# Tuning a minibinder against an MqsR family toxin

The target is a type II toxin-antitoxin system MqsR family toxin from Shewanella.

Target sequence: MVTSKRKPTYNLTSIQKALKTVKTLKMTFSARRDATDLGFDDQDVISAIQSIQAKDFYKTMPSIDPSYPYQDVYKFMYKELYIYIKFQDINGSFVVSFKEV

Starting binder sequence: ASAAARLRSAAIRARAQAILEAIRDRYGPEAYARGLIRFQMLNEYLDRNEETEEMTEEEAELALAMFVEDLQEDLDELEEEEEEEEEQ

Co-folded model of the target and the binder:
Amino acid sequence: MVTSKRKPTYNLTSIQKALKTVKTLKMTFSARRDATDLGFDDQDVISAIQSIQAKDFYKTMPSIDPSYPYQDVYKFMYKELYIYIKFQDINGSFVVSFKEV
Amino acid sequence: ASAAARLRSAAIRARAQAILEAIRDRYGPEAYARGLIRFQMLNEYLDRNEETEEMTEEEAELALAMFVEDLQEDLDELEEEEEEEEEQ
Repeated sequence: MVTSKRKPTYNLTSIQKALKTVKTLKMTFSARRDATDLGFDDQDVISAIQSIQAKDFYKTMPSIDPSYPYQDVYKFMYKELYIYIKFQDINGSFVVSFKEV
Repeated sequence: ASAAARLRSAAIRARAQAILEAIRDRYGPEAYARGLIRFQMLNEYLDRNEETEEMTEEEAELALAMFVEDLQEDLDELEEEEEEEEEQ
């Protein structure tokens, strides 16, 4: 199983630095729907991302299109919600996938 | 909209369509039907950006990446539904 990597593809601190403000937040279309369903605005999503700790890392996974970079998955508790979040670096911008699990 | 912006949008739509056809070939018609919804969302996004501002190549690549990830989530969801049906 290729998904057994123990280290993230991306440095968590770098992700958090890139995603300090809503201006740099690039969410998938589904992630915006799911965040809205939870009552999260963009600042809430940013705050959740800033709360992630290295121990919350879950796995690295490939994209369904092999031309795309690997994705890092984190699972963590935020405001009593268990959140599944993915990060993928597209040309220096992180694309964020977000949902409750 | 400028000719450059239209060319960038056309290239992204063509790439997205090719990915969607590959999904149909590999995962079947239900995956394709869900992917068509995502393709429509992408096209609406591209249409708005052509009308209101010029889309950069970087912005177009991000839009395509968002489409691919939405497809990924749709495929994961379909896999869960198929597992539930088999358990009944």

All structures and outcomes here are computed predictions, untested by experiment.

## 1. Glu69Ile

How does the Glu69Ile variant fare against the starting binder? It is predicted to fare far better, and becomes the parent sequence.

Glu69 forms a salt bridge with target Lys86. Isoleucine gives that up and nestles against the target's Thr28, Gln88 and Val95, while binder Gln72 gains hydrogen bonds. This site seems to prefer an uncharged side chain.

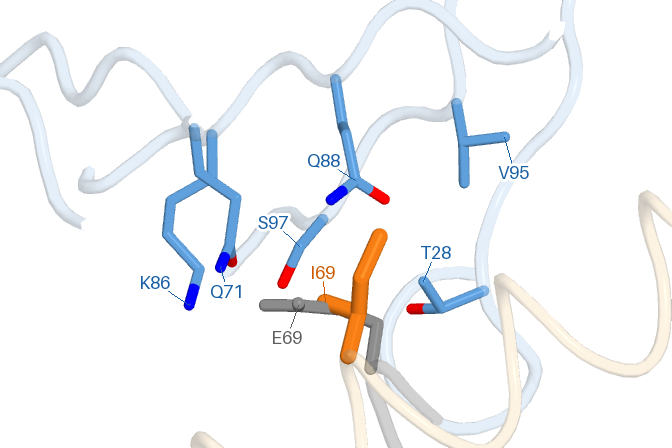
Glu69Ile, with the old side chain gray, the new one orange, and target residues including Thr28, Gln88 and Val95 blue. Each close-up shows one of several predicted models, with close polar atoms joined by dashes; the text goes by what most predictions agree on, which may be fewer bonds.

## 2. Leu62Ile + Ile69Gln

Is Leu62Ile + Ile69Gln likely to make the binder stickier? No, predicted binding is about the same, so the parent sequence stays.

Ile62 keeps target Lys26 but loses Ile90. Gln69 hydrogen-bonds to target Gln88, Ser97 and the Val95 backbone, suggesting that a neutral polar group can serve here too.

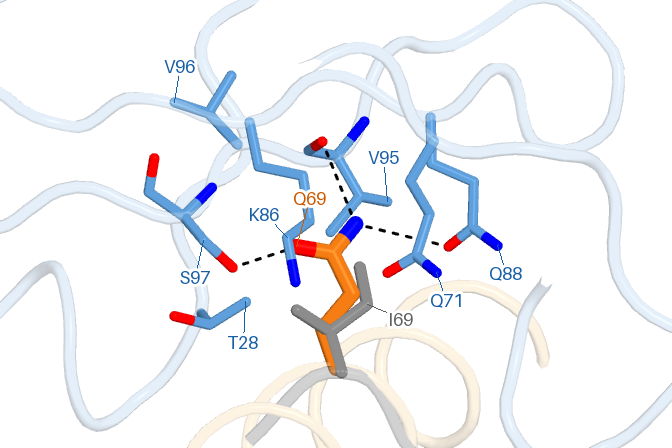
Ile69Gln beside target Gln88, Val95 and Ser97.

## 3. Val68Trp + Gln72Trp

What's the likely effect of Val68Trp + Gln72Trp? A large loss in predicted binding.

Gln72 hydrogen-bonds to target Gln71 and the backbone of Pro62 and Ile64, whereas Trp72 merely rests on Ile64. Trp68 retains target Tyr68 but loses Ile64. Lost bonds, added bulk or both could be responsible.

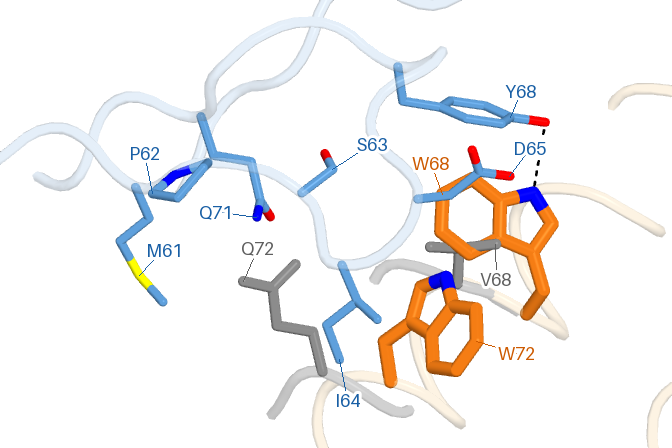
Val68Trp + Gln72Trp near target Pro62, Ile64, Tyr68 and Gln71.

## 4. Gln72Met + Glu73Arg

Does Gln72Met + Glu73Arg weaken or strengthen the binder's grip? It greatly weakens the modelled grip.

Methionine lies along the same target loop as glutamine but cannot replace its hydrogen bonds. Arg73 trades salt bridges with target Lys86 and Lys99 for a pairing with Asp34, bringing positive charge near the lysines, which is probably unfavorable.

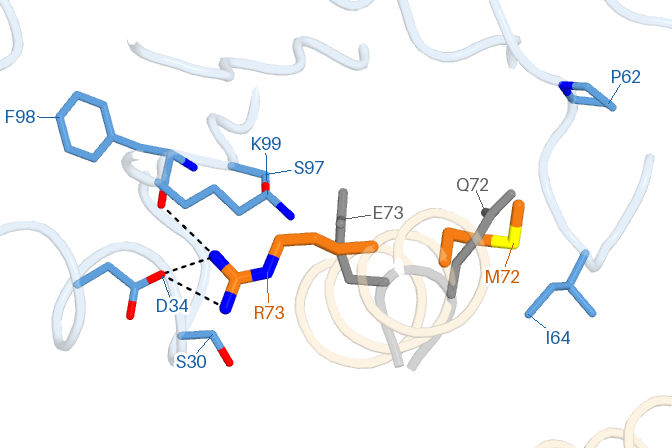
Gln72Met + Glu73Arg with target Asp34, Ile64 and Lys99.

## 5. Leu42Tyr + Leu62Gln

How does Leu42Tyr + Leu62Gln compare with the parent sequence? It is predicted to fare about equally, and is not kept.

Tyr42 leans on target Phe29, which leucine only grazes, but binder Met41 loses that ring. Gln62 keeps target Lys26 and lets go of Ile90. The gains and losses may cancel.

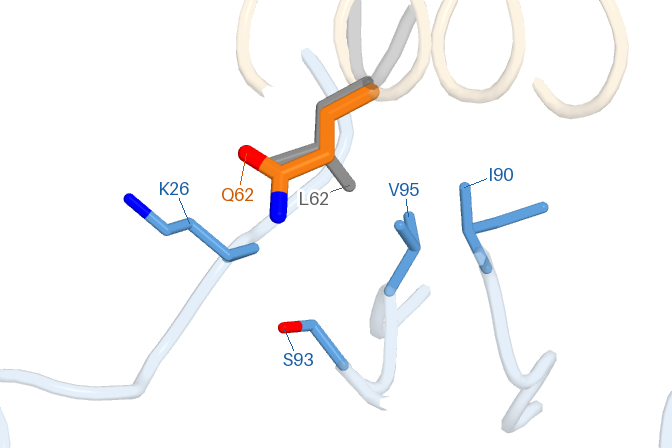
Leu62Gln near target Lys26 and Ile90.

## 6. Glu73Phe

Should Glu73Phe make the binder stickier? No, it is predicted to be far less sticky.

The ring contacts target Tyr84, Lys86, Ser97, Phe98 and Lys99, but the glutamate's salt bridges vanish and binder Gln72 loses hydrogen bonds. Broad packing appears a poor substitute for negative charge beside these lysines.

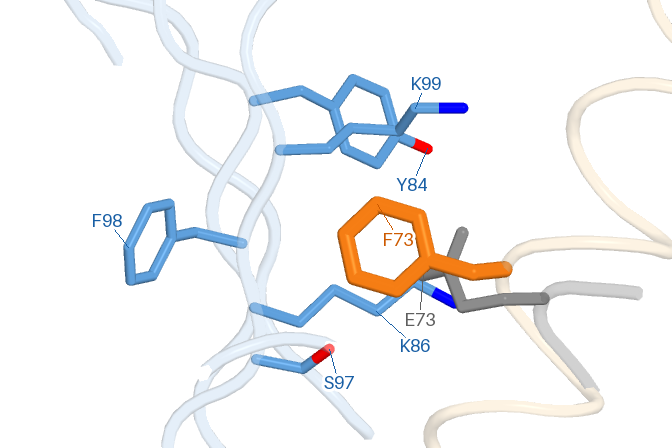
Glu73Phe among target Tyr84, Lys86 and Lys99.

## 7. Gln72Ser

What is Gln72Ser likely to do? It causes a large drop in computed binding.

Serine still hydrogen-bonds to target Gln71 and the Ile64 backbone, but misses the Pro62 backbone and Ser63. Binder Arg38 and Asp70 also lose hydrogen bonds. Polarity alone seems insufficient without glutamine's reach.

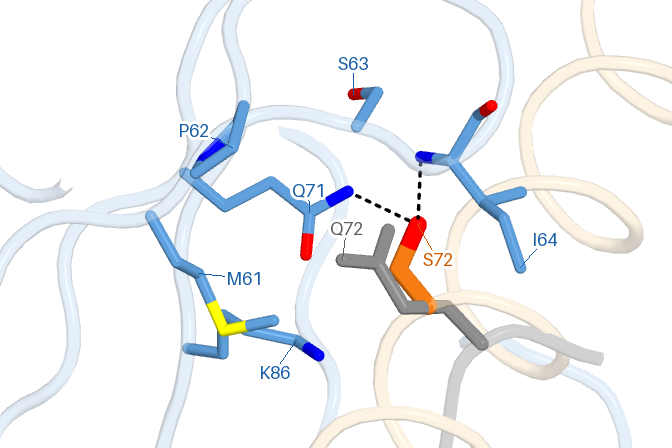
Gln72Ser beside target Pro62, Ser63, Ile64 and Gln71.

## 8. Glu58Gln + Leu62Ile

Does Glu58Gln + Leu62Ile loosen or tighten the grip? It tightens the predicted grip, and both substitutions join the parent sequence.

Glu58 has no lasting contact, whereas Gln58, whose amide can both donate and accept, hydrogen-bonds to target Asn91, Ser93 and the Ile90 backbone. Ile62 keeps target Lys26 and Ile90 and adds Val95. Either substitution, or both, could supply the gain.

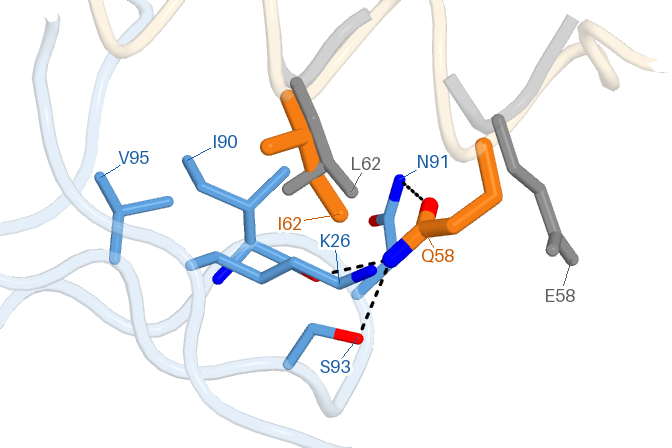
Glu58Gln + Leu62Ile with target Ile90, Asn91, Ser93 and Val95.

## 9. Leu71Glu + Leu75Met

How does Leu71Glu + Leu75Met fare beside the new parent sequence? It is predicted to fare worse.

Both leucines touch target Ile64. Met75 preserves that contact, but charged Glu71 hardly reaches it. Reduced nonpolar cover may outweigh a new salt bridge from binder Arg15 to target Asp65.

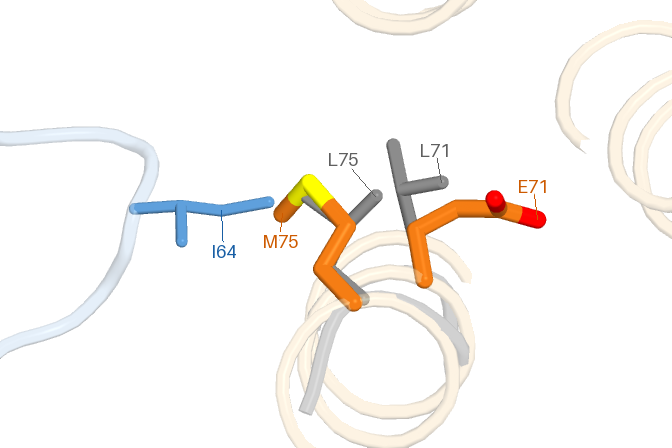
Leu71Glu + Leu75Met around target Ile64.

## 10. Gln58Asn + Gln72Ile

Is the binder likely to be stickier with Gln58Asn + Gln72Ile? No, it is expected to be much less sticky.

The shorter Asn58 bonds only to target Asn91. Ile72 touches target Ile64 but forfeits glutamine's hydrogen bonds, and binder Val68 and Leu71 lose Ile64 too. Both substitutions plausibly contribute.

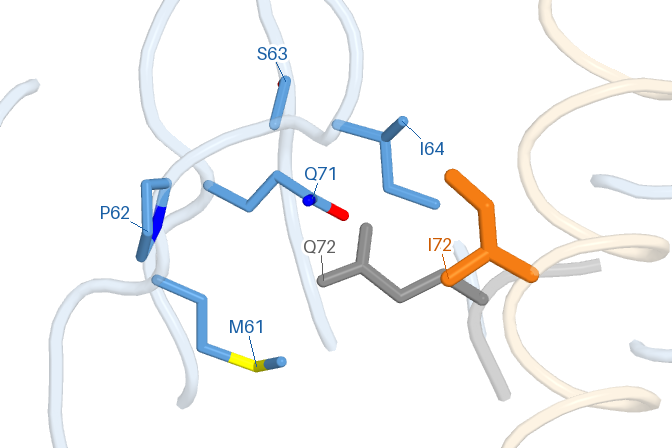
Gln72Ile near target Pro62, Ile64 and Gln71.

## 11. Asp76Glu

What effect should Asp76Glu have? No real change in predicted binding, so Asp76 stays.

Aspartate only brushes target Met61, while the longer glutamate forms a salt bridge with target Lys86. That lysine already pairs with binder Glu73, perhaps leaving little to gain.

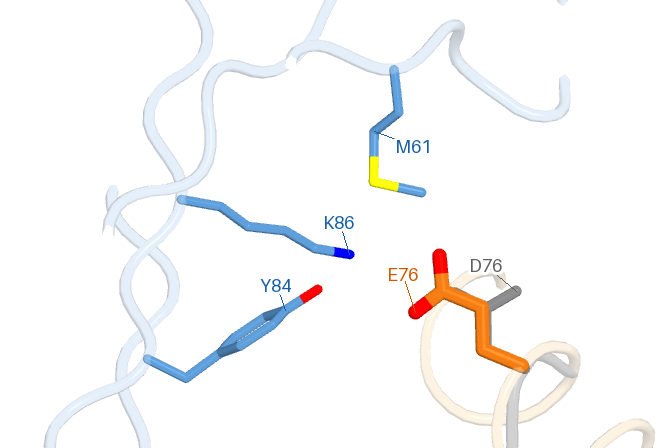
Asp76Glu with target Met61, Tyr84 and Lys86.

## 12. Ile62Glu + Asp70Glu

Does Ile62Glu + Asp70Glu strengthen or weaken the binder's hold? It weakens the modelled hold.

Glu62 gains a salt bridge with target Lys26 but leaves Ile90, and bonds to target Ser93 as binder Gln58 loses it. Glu70 keeps hydrogen bonds to target Phe29 and Ser30 but not Thr28, so the shorter aspartate may fit better.

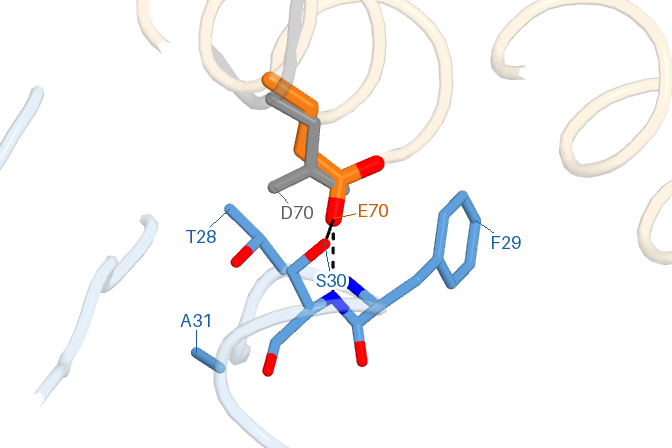
Asp70Glu beside target Thr28, Phe29 and Ser30.

## 13. Leu42Pro + Leu64Val

How does the Leu42Pro + Leu64Val variant measure up? It is predicted to fare far worse than the parent sequence.

Position 42 loses its contact with target Phe29, as does binder Met66, and Val64 scarcely reaches target Tyr68, where leucine rests. Proline may also distort the binder's second helix.

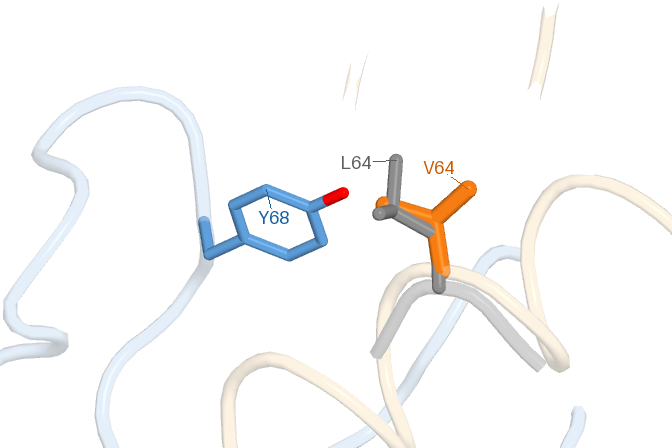
Leu64Val next to target Tyr68.

## 14. Met66Asn + Asp70Ser

Would Met66Asn + Asp70Ser make the binder stickier? No, predicted binding falls sharply.

Met66 lies along target Lys26 through Phe29, and Asp70 hydrogen-bonds to target Thr28, Ser30 and the Phe29 backbone. The variant cannot be placed reliably, so its contacts offer no explanation, though losing these anchors is a plausible cause.

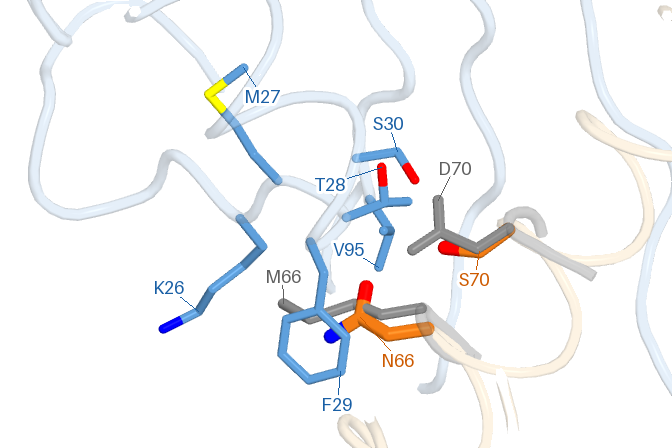
Met66Asn + Asp70Ser with target Lys26 through Ser30.

## 15. Ile62Leu + Leu75Asp

What is likely to follow from Ile62Leu + Leu75Asp? A loss in computed binding.

Leu62 exchanges target Val95 for Ser93. Asp75 abandons target Ile64, probably because a short, charged side chain suits that nonpolar surface poorly. Binder Glu73 also loses its salt bridge with target Lys86.

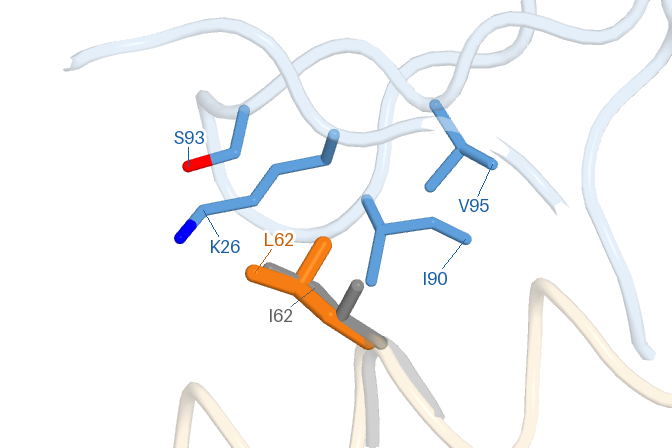
Ile62Leu among target Lys26, Ile90, Ser93 and Val95.

## 16. Ile19Tyr + Arg38Val

Does Ile19Tyr + Arg38Val weaken or strengthen the grip? It strengthens the predicted grip, and both substitutions are kept.

Ile19 only skims target Asp65, whereas Tyr19 rests against it and forms a hydrogen bond. Val38 removes a positive charge near target Arg33, presumably easing repulsion. Their contributions cannot be separated.

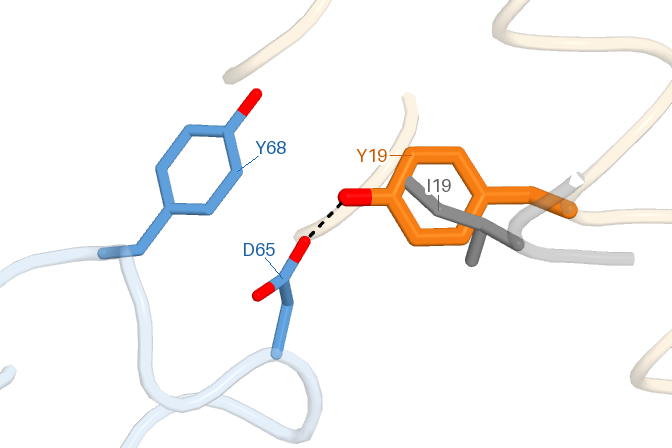
Ile19Tyr near target Asp65 and Tyr68.

## What this target wants from a binder

The best design carries Ile19Tyr + Arg38Val + Glu58Gln + Leu62Ile + Glu69Ile. It is predicted to bind far better than the starting binder, with a confidently modelled interface.

Final sequence: ASAAARLRSAAIRARAQAYLEAIRDRYGPEAYARGLIVFQMLNEYLDRNEETEEMTEQEAEIALAMFVIDLQEDLDELEEEEEEEEEQ

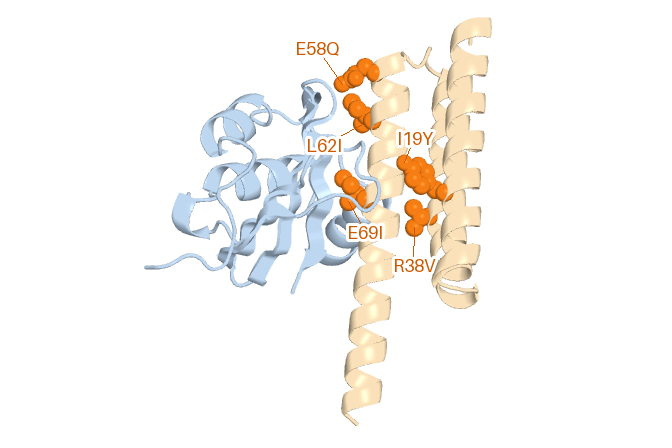
The final complex, with the target pale blue, the binder pale orange and the substituted side chains as orange spheres.

The predictions favor an interface carried by the binder's third helix. Its polar anchors are Gln72 on the target's Pro62 to Ile64 loop, negatively charged Glu73 beside target Lys86 and Lys99, and Asp70 at target Thr28 to Ser30. Position 69 does best uncharged, with isoleucine the clearest case.

Nonpolar packing surrounds these anchors: binder Met41, Leu42, Tyr45 and Met66 cover target Phe29, binder Val68 and Leu75 cover target Ile64, and binder Ile62 meets target Ile90. Paired substitutions also support hydrogen-bonding side chains at binder positions 19 and 58 and a neutral one at 38.

The predictions discourage replacing binder Gln72 or Glu73, even when new contacts appear. Less directly, they argue against acidic residues facing target Ile64, proline in the second helix, and shrinking binder Met66 and Asp70 together.